Client: The target is the divalent-cation tolerance protein CutA from Shewanella: MQNKLLLVITTLPSKESATELAKELIEKKLAACIQISAPVCSIYLWQDKVCEEQEYQLQIKCTQACYSVLEQTISQRHPYQVPEIIAIAINDGLPEYINWVNEVTST
The starting minibinder is: GKKLSKEEFRELKNSAWKDLRKALKYAGKGDEEKAEEELEEAFRKIREAGVEDVEEEYRKILRLIKEGRGPAEPMRLLEEFLRRHFLNQ

Predicted complex (target, then binder):
């Protein structure tokens, strides 16, 4: 039975941290594939002010089965106290790709 | 140049980031004295790890914290500083 696939989004302030985290998640088989964005402009309220900062988004392909450990790992490595970590269900995809994601991640 | 193992570097970075998170929190509450104390603790650890002159970077990050422009730039600058002094890159 295939696990439900997830796209997990988290955002880090440096490319070096994003790369280190991405490699750890792959090495631990918590994710199958991760894209690290070009710099993005993050706009949000910080201490009651609108701020604008440059960050790097990780787009993480994983399974529901890995999510809890993946979230914990991201939280432990993330510089922020309450980091952005959100999951989006992947409803469909190329069957061979979906199978590959399940094959290369922990159950 | 002093070199740290990958694990030693990660531990120092995470510890300094934790202190910086506290500094950001206190600055957001208007408690500049406690914000300074927490940032000083981060840089005390960095000095103990082998960097004798941290004053310029400390002042730069403290200024960013007091300006309240968000956490990304101070977190990034602290990591970049640590990498310059403790990694061979």
């Amino acid at each position: 039975m295939q696990n439900k696939l997830l796209l997990v989004i988290t955002t880090l302030p440096s490319k070096e941290s994003a790369t280190e985290l991405a490699k750890e998640l792959i090495e631990k088989k918590l994710a199958a594939c991760i894209q690290i964005s070009a710099p993005v402009c993050s706009i949000y309220l910080w201490q009651d002010k609108v701020c604008e900062e440059q960050e790097y988004q990780l787009q993480i392909k994983c399974t529901q089965a890995c999510y809890s450990v993946l979230e914990q790992t991201i939280s432990q490595r993330h510089p922020y106290q309450v980091p952005e970590i959100i999951a989006i269900a992947i409803n469909d995809g190329l069957p061979e790709y979906i199978n590959w994601v399940n094959e290369v991640t922990s159950t | 140049g002093k070199k740290l193992s990958k694990e030693e570097f990660r531990e120092l970075k995470n510890s300094a980031w934790k202190d910086l998170r506290k500094a950001l929190k206190y600055a957001g509450k208007g408690d500049e004295e406690k914000a300074e104390e927490e940032l000083e603790e981060a840089f005390r650890k960095i000095r103990e790890a082998g960097v004798e002159d941290v004053e310029e970077e400390y002042r730069k990050i403290l200024r960013l914290i007091k300006e309240g422009r968000g956490p990304a730039e101070p977190m990034r600058l602290l990591e970049e500083f640590l990498r310059r002094h403790f990694l061979n890159q």

Consultant: All structures and binding outcomes here are computed from modelled interfaces, not measured.

Client: Are K13R, W17F, R21Y and R69H together expected to increase the binder's affinity?

Consultant: No, a decrease is expected. In binder helix 1, R13 keeps the salt bridge to target E20, and F17 still rests on target P79. H69, in a loop, remains peripheral. Y21 lies against target W46, Y80 and Q81 but loses arginine's hydrogen bonds to Q81 and the P79 backbone, a plausible cause that this combination cannot isolate.

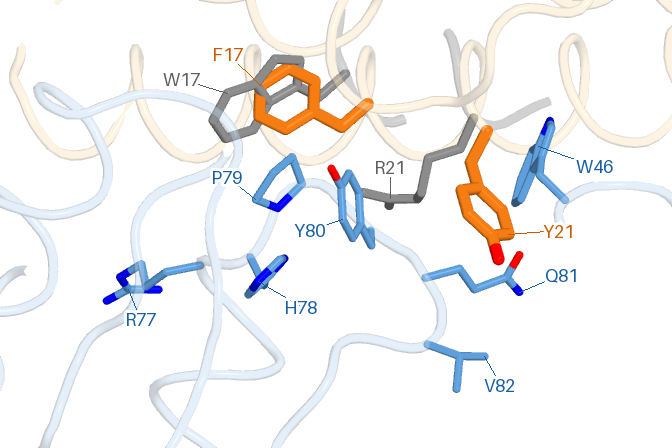
R21Y and W17F near target W46, P79, Y80 and Q81, with old side chains gray, new ones orange and target residues blue. Each close-up shows one of several predicted models, with close polar atoms joined by dashes; the description keeps to bonds found in a majority of the models.

Client: How does a variant with N14M, M75F, R83W and L87I stack up against the baseline?

Consultant: It is predicted to bind better and becomes the baseline. M14 in helix 1 settles against target R77, which asparagine only grazed. In helix 4, F75 adds target P13 to methionine's contacts with P79 and Y80, ring-shaped residues that suit an aromatic partner. W83 gives up a salt bridge to target E20 but stays against E16, while I87 makes no lasting contact. Broader nonpolar contact may help, though the credit is shared.

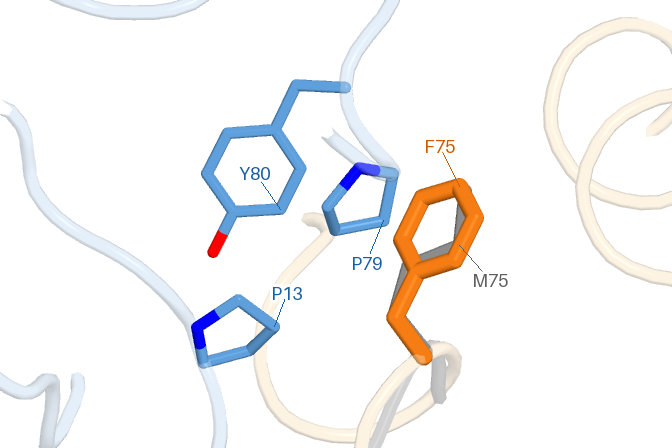
M75F beside target P13, P79 and Y80.

Client: What does G68S do to affinity?

Consultant: It leaves predicted affinity about the same, so G68 stays. Serine hydrogen-bonds to target Q47 from a loop that previously just skimmed the surface. An exposed bond may gain little over bonding with water.

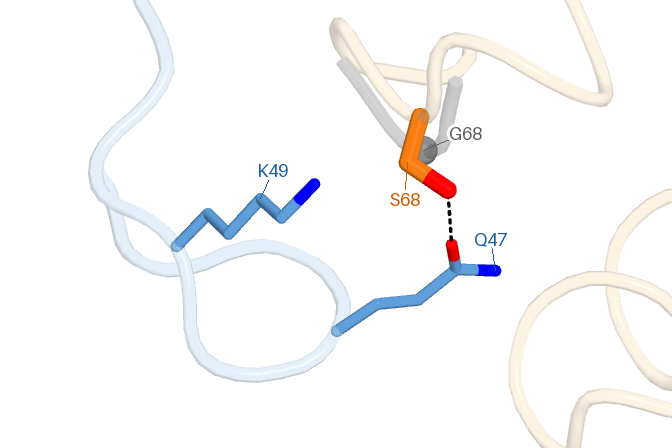
G68S near target Q47 and K49.

Client: Do K13E, R21H, R69Q and A72G improve recognition of the target?

Consultant: No, predicted recognition worsens. E13 loses the salt bridge to target E20. H21 bonds to target Q81 instead of the H78 and P79 backbone, and Q69 remains marginal. G72, in helix 4, loses alanine's snug fit against target P13, E53 and E55 and its backbone bond to E53. Any of these losses could contribute.

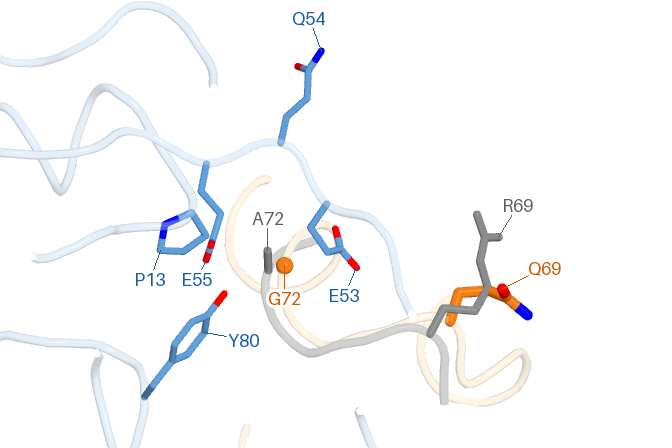
A72G and R69Q with target P13, E53, E55 and Y80.

Client: Should K13D, L24N, G68L and R69M raise affinity?

Consultant: No, a large decrease is expected, and no reliable binding arrangement emerges. D13 puts an acid where lysine paired with target E20, and N24 replaces a helix 1 leucine that leaned on target W46. Both could hurt, as could the bulk at loop position 68, but there are no dependable new contacts to judge by.

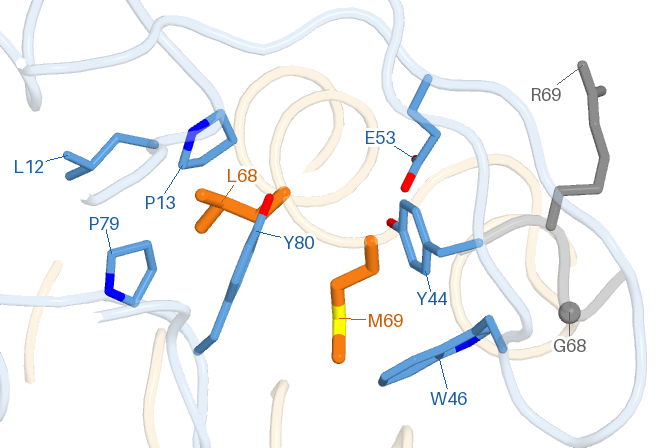
G68L and R69M laid onto the earlier design's pose, near target Y44, W46 and E53.

Client: How does P74N compare with the baseline?

Consultant: It falls far behind in predicted binding, with no trustworthy placement on the target. P74 only brushes target E53, so its contacts do not explain this. Proline's rigidity may shape the start of helix 4, where the backbones of binder A72 and E73 bond to E53.

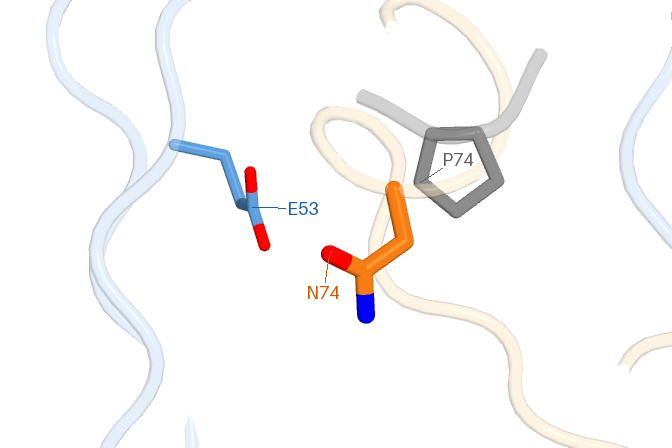
P74N near target E53.

Client: What effect does E79D have on affinity?

Consultant: It raises predicted affinity and is carried forward. In helix 4, glutamate bonded to target S14 but lay near the like charge of target E20. The shorter aspartate bonds to both S14 and S17 and avoids E20, which probably explains the gain. Binder W17 also picks up contact with target S17 and H78.

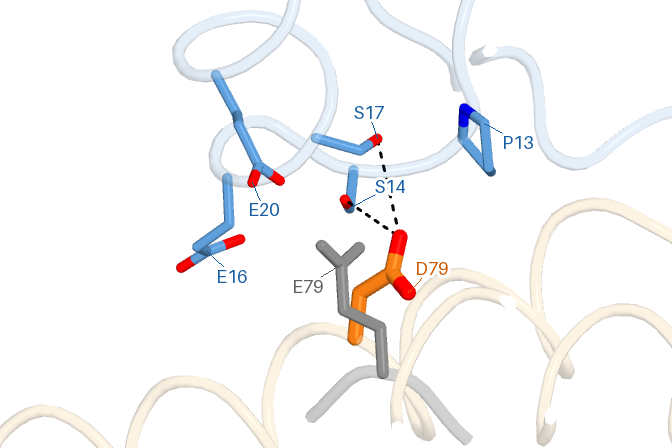
E79D among target S14, E16, S17 and E20.

Client: Does K6E improve recognition?

Consultant: No, predicted recognition is essentially unaffected, and K6 stays. Neither residue makes a persistent target contact from this helix 1 position in these models, which may be why charge reversal matters little.

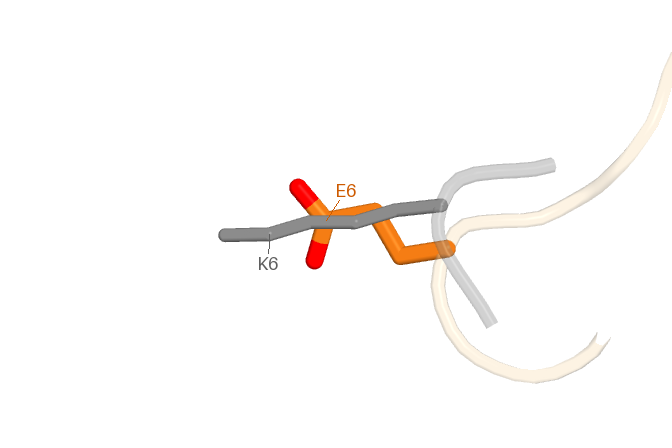
K6E, with no target residue close enough to be drawn.

Client: Is a gain in affinity expected from K13R, E73Q, F75M and D79L?

Consultant: No, a steep drop is expected, and the models find no convincing complex. L79 cannot make aspartate's hydrogen bonds to target S14 and S17, and M75 removes the ring that reached target P13. R13 and M75 have each appeared in well-defined complexes, so suspicion falls on L79, Q73 or the combination.

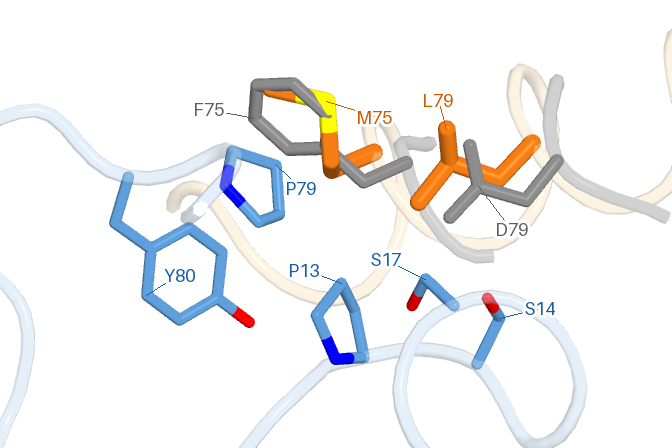
F75M and D79L near target P13, S14, S17, P79 and Y80.

Client: Where does R69E stand against the baseline?

Consultant: Roughly level in predicted binding, so R69 stays. Either side chain only skims target C51 and E53 from its loop, apparently too loosely for charge to count.

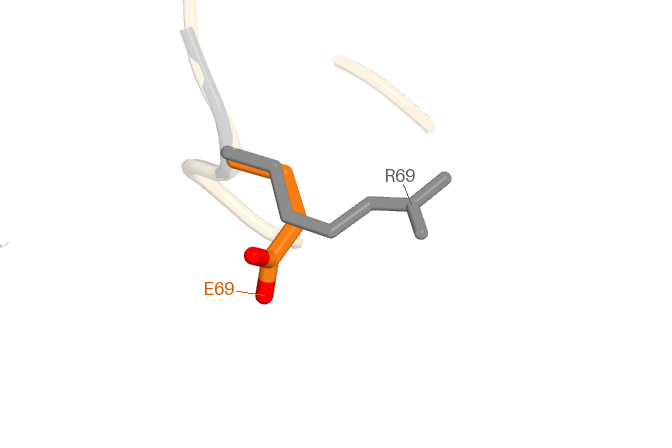
R69E, with no target residue close enough to be drawn.

Client: And what does P71F do to affinity?

Consultant: It leaves predicted affinity about where it was, and P71 is kept. At the start of helix 4, proline already sits against target Y44 and W46. Phenylalanine adds Y80 and backbone bonds to Y44 and E53, while binder W17 loses target S17. This aromatic patch seems to accept either ring, with no net reward for extra contacts.

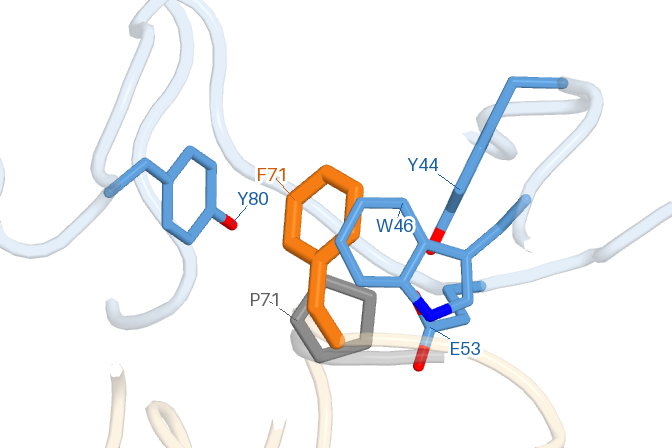
P71F against target Y44, W46, E53 and Y80.

Client: Does A72E improve recognition?

Consultant: No, predicted recognition becomes far worse. Alanine nestles among target P13, E53 and E55. Glutamate loses the P13 contact and the backbone bond to E53, and brings its charge near E55. Binder L24 also loses target W46 and Q47, suggesting that bulk and repulsion shift the binder.

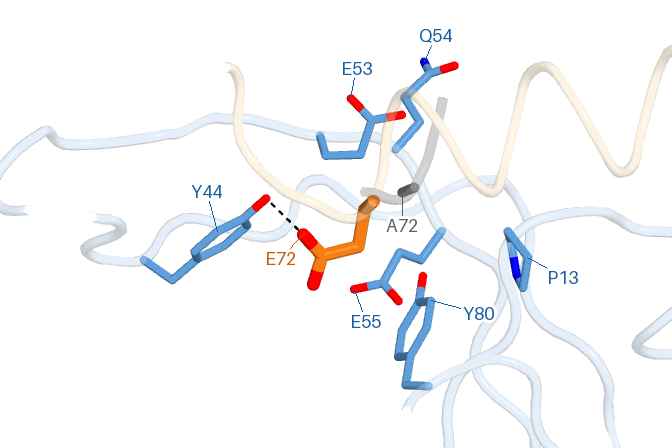
A72E among target P13, Y44, E53, E55 and Y80.

Client: Is A72D expected to increase affinity?

Consultant: No, a large decrease is expected. Aspartate keeps alanine's neighbours and hydrogen-bonds to target Y44 and Y80, but it too loses the backbone bond and sits close to acidic E53 and E55. Repulsion and the cost of burying a charge probably outweigh the new bonds.

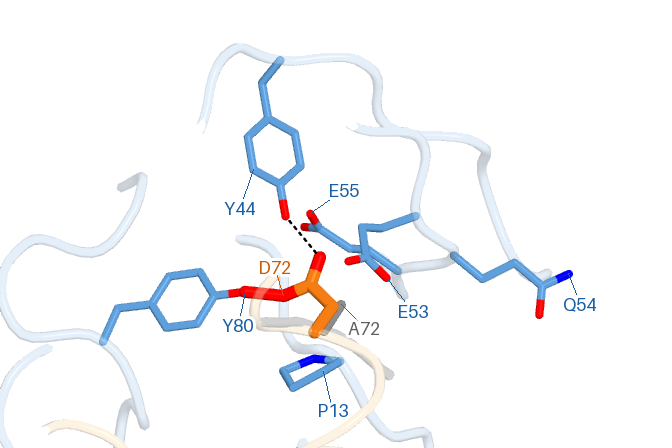
A72D among target P13, Y44, E53, E55 and Y80.

Client: How does G28N measure up to the baseline?

Consultant: It is behind in predicted binding. Glycine in helix 1 scarcely meets target Q47, whereas asparagine presses against it and forms a hydrogen bond. However, binder L24 loses its backbone bond to Q47 and its contact with W46, so the added side chain may disturb a better arrangement.

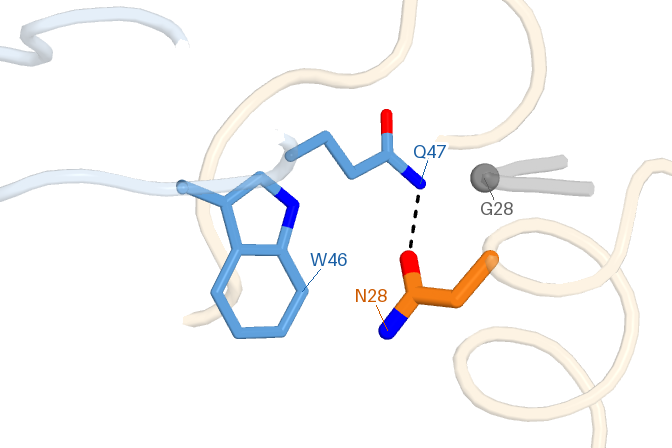
G28N near target W46 and Q47.

Client: What does V51A do to affinity?

Consultant: It raises predicted affinity and joins the baseline. Neither residue at this loop position makes a steady target contact, so direct contacts offer no explanation. Binder W83 gains contact with target E20, but that also appears in variants that do not improve.

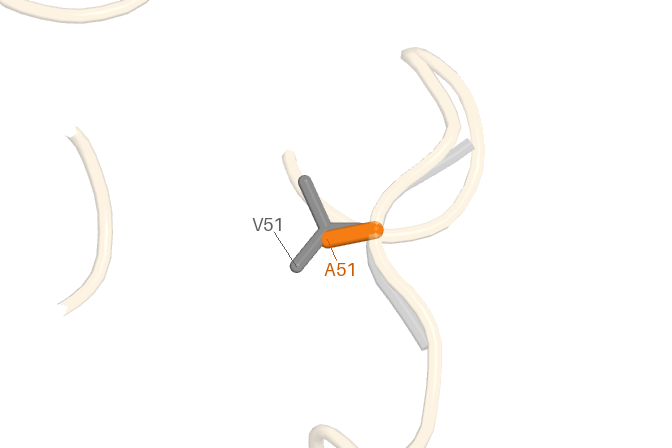
V51A, with no target residue close enough to be drawn.

Client: Does R21L give better recognition?

Consultant: No, predicted recognition worsens sharply. Arginine bonds to the target P79 backbone and lies along Y80 and Q81. Leucine, shorter and unable to donate a side-chain hydrogen bond, only grazes P79 and Q81. Reach and bonding both seem important, consistent with the earlier tyrosine and histidine variants.

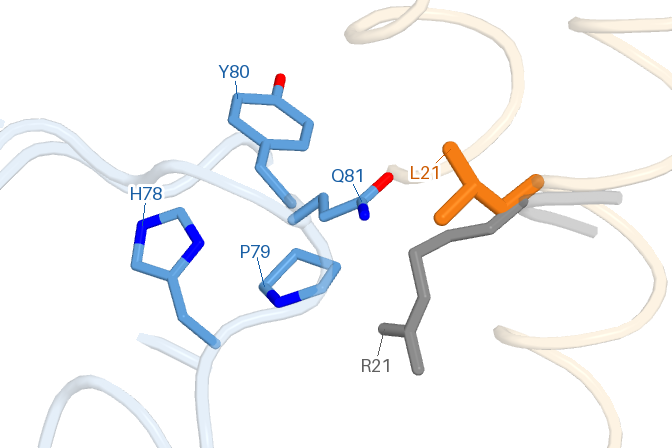
R21L near target P79, Y80 and Q81.

Client: Are P71A, A72F, F75K and E80M expected to raise affinity?

Consultant: No, a large fall is expected, with no credible bound arrangement. F72 probably crowds alanine's site beside target E53, K75 puts a charge against target P13, P79 and Y80, and A71 offers less surface to target Y44 and W46. M80 removes an acid near target E16, but its own effect cannot be separated.

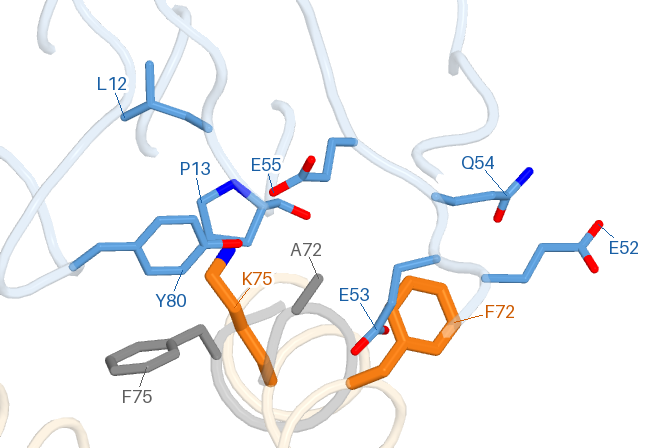
A72F and F75K laid onto the earlier design's pose, near target P13, E53, E55 and Y80.

Client: Which design is best overall?

Consultant: The one carrying N14M, V51A, M75F, E79D, R83W and L87I. It is predicted to bind far better than the start, with a confidently modelled interface: GKKLSKEEFRELKMSAWKDLRKALKYAGKGDEEKAEEELEEAFRKIREAGAEDVEEEYRKILRLIKEGRGPAEPFRLLDEFLWRHFINQ

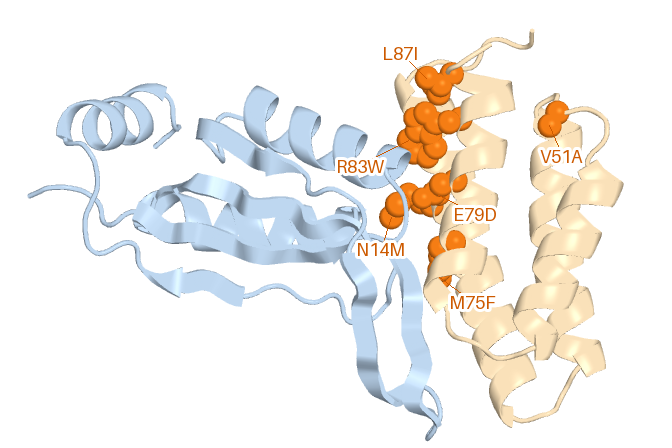
The final complex, with the target pale blue, the binder pale orange and side chains that differ from the start as orange spheres.

Client: What does this target want from a binder?

Consultant: The predictions favor an interface carried by helices 1 and 4. Single mutations give the clearest evidence: arginine at 21 to reach the target P79 backbone, small uncharged alanine at 72 beside target E53 and E55, proline at 74, and a short acid at 79 for target S14 and S17. Position 71 accepts proline or phenylalanine, and alanine at 51 is favored for unclear reasons.

Less directly, they support aromatic F75 against target P13, P79 and Y80, W83 against target E16, S17 and E20, W17 on target P79, and a positive charge at 13 for target E20. Charge at 6 and 69 matters little. They disfavor acids at 72, leucine at 21, asparagine at 74, and new hydrogen bonds that displace existing backbone bonds, as with asparagine at 28.